Minibinder variants against an archaeal Fido domain-containing protein

The target was a Fido domain-containing protein from Archaea, possibly just one domain of it. Its binding site was mostly helical, with some strand and loop, and mixed hydrophobic side chains with charged ones.

Target sequence: MVWIPSVEYIEVLFEDQIKIGHLMNRQGVISTLDKVKWGIPFQNAPTIWDQVATLYKEIVENHNFSEGNKKIGSLLAYIFLDKKGYEFFPPEGEIYRMTMNVAQGLRKFDELKEWFQKNSKKIQ

Starting minibinder, 69 residues: MSLKEALSELNYLMEYGKSDEKGARKLYKKAVKEAIKRGKYKEAAKLTRKFKRYVKLFKKLRKTVKAGS

All structures and binding effects described here were inferred by computation, not observed in experiments. The binder met target Y9, V12, D16, Q17 and K83 through the end of helix 1 and the following loop, while its helix 3 lay along target L75, Y78, I79, D82 and E87. Each trial mutated the parent sequence, meaning the best binder so far, and was compared with it.

1. G68F replaced a helix 3 glycine that only grazed target K71 and Y96. Predicted affinity increased greatly, and the variant became the parent sequence. The new ring packed against target K70, K71, Y96 and T99, and binder V65 also reached K71. The side chain probably covered surface that glycine had left bare, including the nonpolar stems of the lysines.

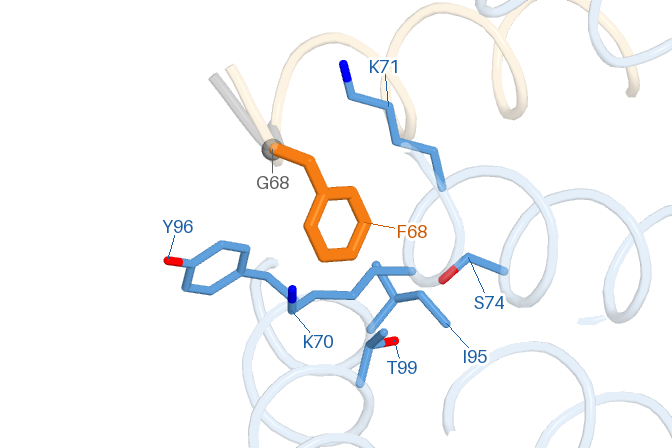
G68F beside target K70, K71, Y96 and T99, with the old side chain gray, the new one orange and target residues blue. These views use one predicted model apiece and draw its polar contacts as dashes; the text follows the consensus of the predictions, so the two can differ.

2. G17D changed a loop glycine that made a backbone hydrogen bond with target Q17. The variant was predicted to bind worse and was dropped. The aspartate sat near target D16, and binder F58 lost its packing against target Q17. Repulsion between the neighbouring negative charges was the likely cause.

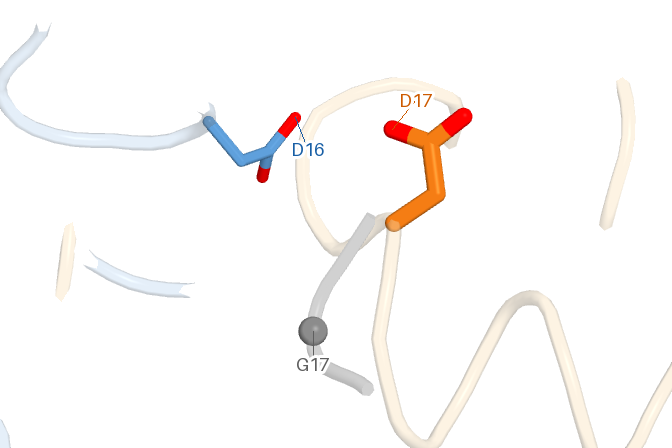
G17D near target D16, with the old binder laid onto the new pose.

3. R53I, R62Y and T64L came together in helix 3. Binder R53 had formed a salt bridge with target D82, hydrogen-bonded to its backbone and packed against I123; R62 had brushed target Q17, and T64 had rested on target L75 and Y78. Computed binding went down sharply, so none was kept. The binder could not be placed reliably, leaving no new contacts to interpret. Losing the arginine's interactions was one plausible cause.

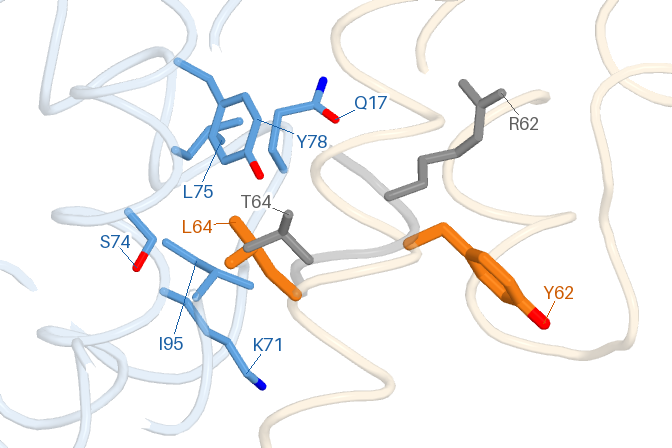
T64L and R62Y with target Q17, L75 and Y78.

4. G17Q returned to the loop glycine and its backbone hydrogen bond with target Q17. The modelled interaction got much stronger, and the mutation joined the parent sequence. Glutamine kept that bond and packed against target I79. Binder E15, K18 and L57 gained contacts with target K83, D16 and I79 respectively, although F58 left target Q17. A longer, neutral side chain apparently reached hydrophobic surface without aspartate's charge penalty.

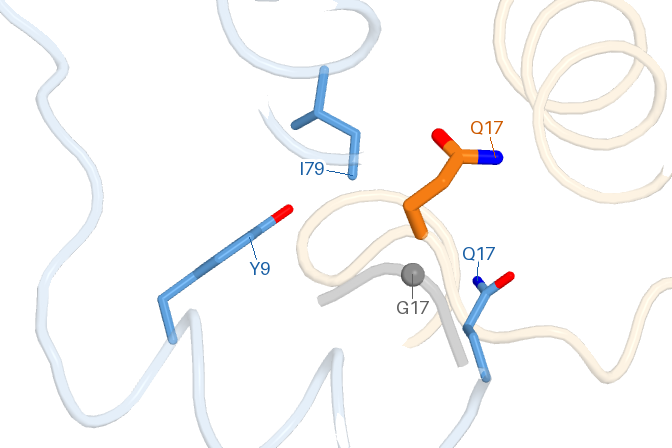
G17Q with target Y9, Q17 and I79.

5. E15K reversed the charge of a helix 1 residue that had a salt bridge with target K83 and backbone hydrogen bonds with target Y9 and K83. Predicted affinity was about the same, and the parent sequence stayed. The backbone bonds survived while the salt bridge disappeared, suggesting that this charge pair contributed little.

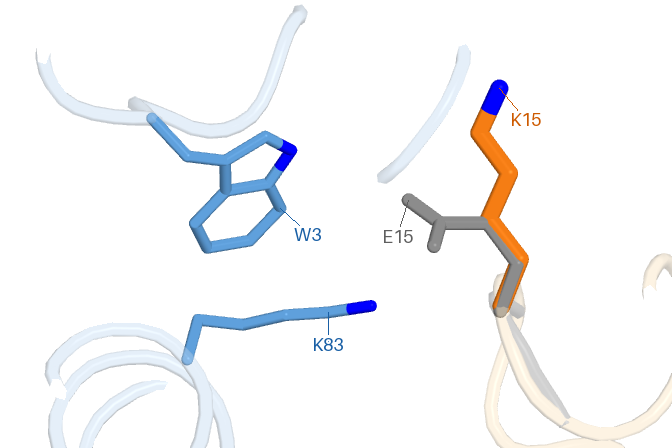
E15K with target W3 and K83.

6. Y16R, K18H and K60E spanned both contact regions. In helix 1, Y16 had packed against target Y9 and V12, while loop residue K18 had touched and salt-bridged target D16. In helix 3, K60 had lain against target Y78 and E87, salt-bridging E87 and hydrogen-bonding to the F88 backbone. The combination was expected to hurt badly and was discarded. R16 retained only target Y9, H18 lost the salt bridge, and E60 packed against target Y78 and F89 without the lysine's polar bonds. An acid near target E87 was probably unfavorable, though its effect was not isolated.

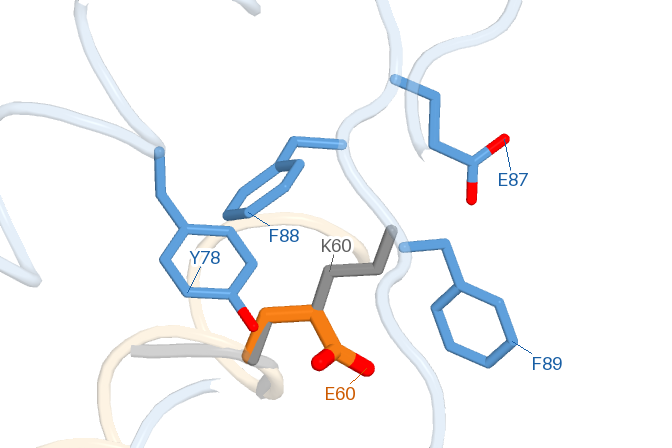
K60E with target Y78, E87, F88 and F89.

7. A35L, F58N and F68L were combined. Neither A35 in helix 2 nor F58 in helix 3 had a consistent target contact, whereas F68 had covered target K70, K71, Y96 and T99. Computed binding went up, and all three entered the parent sequence. L68 kept those partners except K70, N58 skimmed target Q17, and L35 made no lasting contact. The contacts did not explain the gain, and no single mutation could be credited.

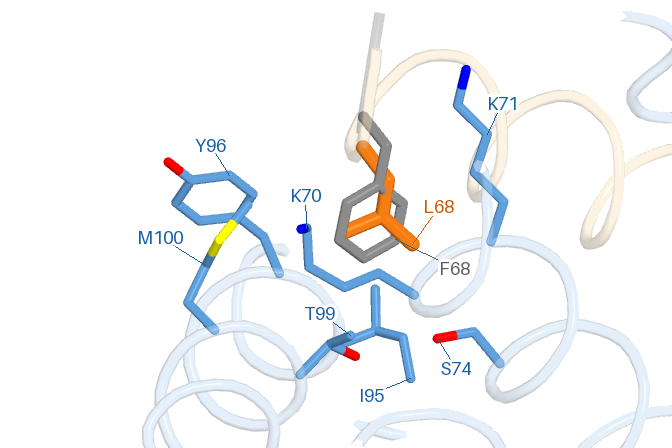
F68L with target K70, K71, Y96 and T99.

8. E15K was tried on the new parent sequence, where the glutamate still salt-bridged target K83 and made backbone bonds with target Y9 and K83. The modelled interaction hardly changed, so E15 remained. Lysine preserved the backbone bonds, and binder Y16 gained packing and a hydrogen bond with target E8. The salt bridge again looked dispensable.

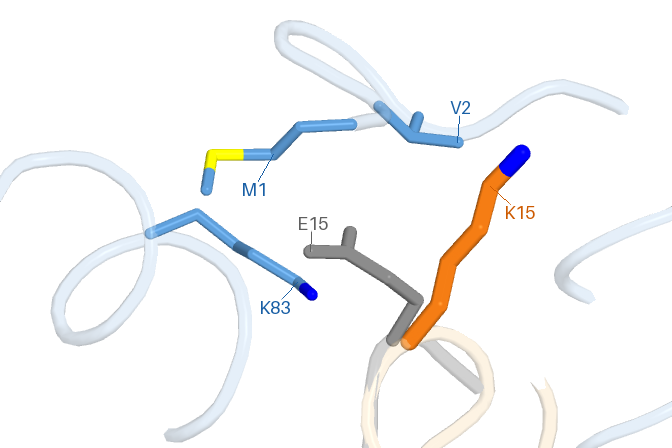
E15K with target M1, V2 and K83.

9. A67G removed the methyl group of a helix 3 residue in slight contact with target Y96. This was expected neither to help nor to hurt, and was not adopted. Glycine still grazed Y96. Binder K63 gained a backbone hydrogen bond with target Y96 and L68 reached target K70, while T64 lost target Y78. The methyl group seemed to matter little.

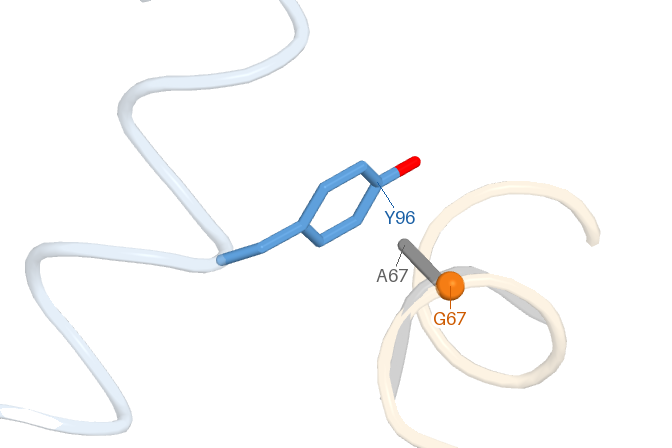
A67G beside target Y96.

10. E15L, K60L and L61Y altered helices 1 and 3. E15 had bonded with target Y9 and K83, K60 had engaged target Y78, E87 and F88, and L61 had nestled against target L75, Y78 and I79. Predicted affinity decreased steeply, and the parent sequence stood. L15 kept only its backbone bonds, and L60 only its packing against target Y78. Y61 lost target I79 but reached L13 and Q17 and hydrogen-bonded to the L75 backbone; binder N58 and L68 also gained contacts. Losing the lysine's bonds or fitting a bulky tyrosine may have outweighed those additions.

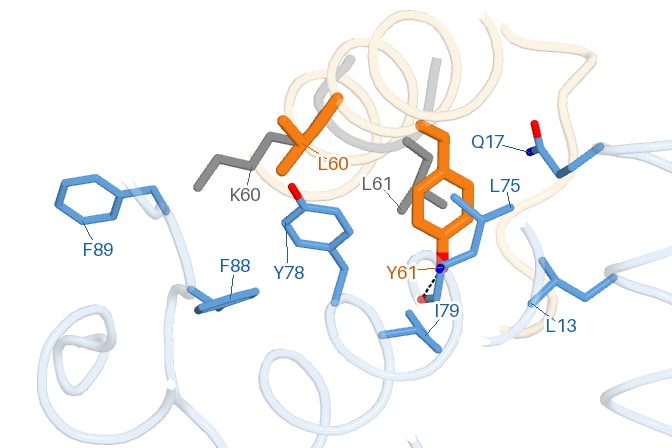
L61Y and K60L with target L13, L75, Y78, I79 and F88.

11. K56W, L57M and T64F all fell in helix 3. K56 had salt-bridged target E87, L57 had packed against target Y78, I79 and D82, and T64 against target L75 and Y78. This variant was predicted to bind far worse and was set aside. W56 merely brushed target D82 and I123, M57 kept leucine's partners, and F64 added target S74, F88 and I95. Binder K18 and L68 gained packing, but E15 lost its bonds with target Y9 and K83. The added bulk may have shifted the binder, loosening helix 1.

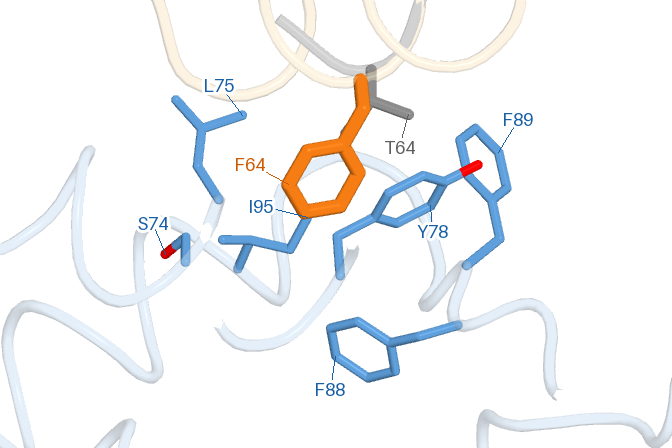
T64F with target S74, L75, Y78, F88 and I95, with the old binder laid onto the new pose.

12. K18F replaced a loop lysine that leaned on target D16. Computed binding stayed roughly level, and the lysine was retained. Phenylalanine packed against target L13 and I79 and made a backbone hydrogen bond with D16. However, binder Q17 lost its contacts with target Q17 and I79, and E15 traded its backbone bond with target K83 for packing against Y9. Gains and losses probably cancelled.

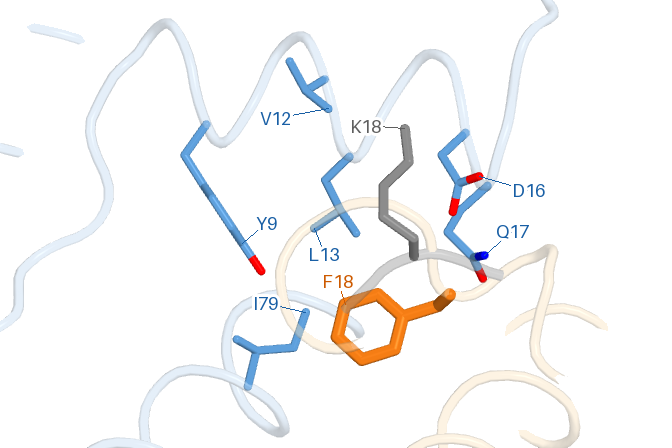
K18F with target L13, D16, Q17 and I79.

13. Q17M exchanged the binder's loop glutamine, which packed against target I79 and made a backbone hydrogen bond with target Q17. The variant was predicted to bind about equally well and was not carried forward. Methionine reproduced both contacts, and binder N58 gained a hydrogen bond with target Q17. Length and neutrality therefore seemed more important here than the amide.

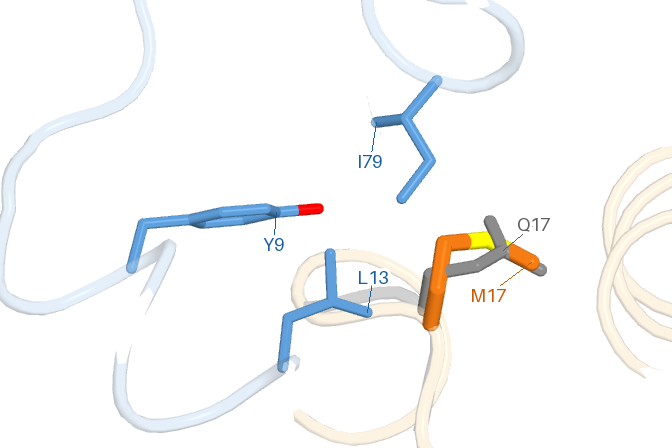
Q17M with target Y9, L13 and I79.

14. T64R changed the helix 3 threonine lying against target L75 and Y78. The modelled interaction got weaker, so threonine stayed. Arginine touched target Y78 and I95 but not L75, and binder K60 lost its hydrogen bond to the target F88 backbone. A long, charged side chain probably fitted this hydrophobic spot poorly and disturbed the lysine one helical turn away.

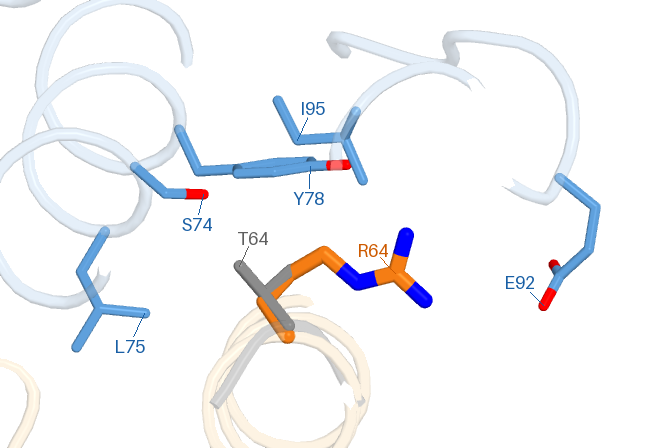
T64R with target L75, Y78 and I95.

15. S69E altered the binder's C-terminal residue, which hydrogen-bonded to target K71. Predicted affinity was essentially unchanged, and the parent sequence was kept. Glutamate made only glancing contact with K71 despite their opposite charges, perhaps because a mobile chain end holds such pairs loosely.

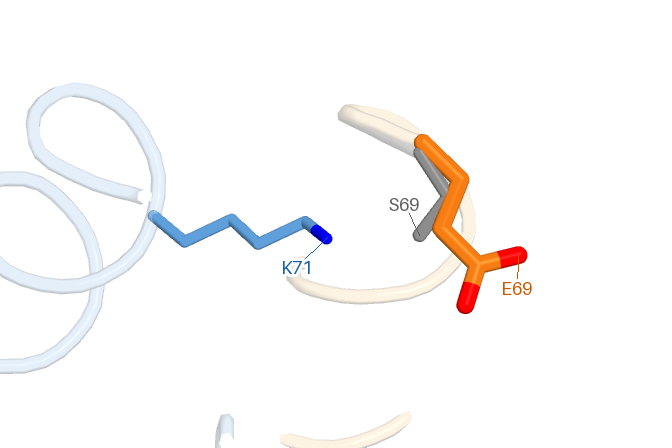
S69E beside target K71.

16. K18Q, S19Q and K56R were made together. In the loop, K18 had packed against target D16 and S19 had hydrogen-bonded to it; in helix 3, K56 had salt-bridged target E87. Computed binding held about steady, and none was adopted. Q18 still touched target D16, and R56 kept the salt bridge. Q19 retained the backbone bond, exchanging serine's other bond for one with target Q17 and packing against both D16 and Q17. These polar substitutes apparently did much the same jobs.

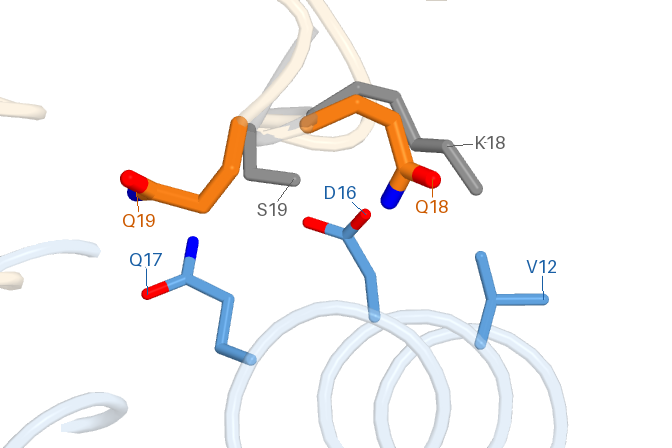
S19Q and K18Q with target V12, D16 and Q17.

The best design overall came from trial 7. It differed from the start by G17Q, A35L, F58N and G68L, and was predicted to bind far better, with a confidently modelled interface.

Final sequence: MSLKEALSELNYLMEYQKSDEKGARKLYKKAVKELIKRGKYKEAAKLTRKFKRYVKLNKKLRKTVKALS

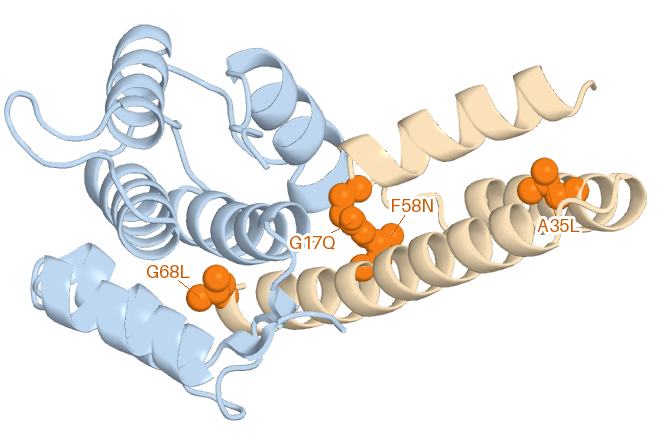
The whole final complex, with the target pale blue, the binder pale orange and side chains that differ from the start as orange spheres.

Against this target, the predictions favored a helix that laid binder L57, L61, T64 and V65 over the patch formed by target L75, Y78 and I79. Alongside it, binder R53 paired with target D82, and K56 and K60 with target E87. Every variant that removed one of these positive charges had much lower predicted affinity, although each carried other mutations too.

The clearest predicted gains came from replacing interface glycines. Binder position 68 suited a hydrophobic side chain, leucine or phenylalanine, against target K71, Y96 and T99. Position 17 suited a long, neutral one, glutamine or methionine, reaching target I79. Binder positions 15, 18, 19, 67 and 69 each tolerated some change.

The predictions argued against aspartate at binder position 17, near target D16, and arginine at 64. On the weaker evidence of combined mutations, they also discouraged an acid at 60, large aromatics at 56, 61 or 64, and replacing binder Y16 with arginine.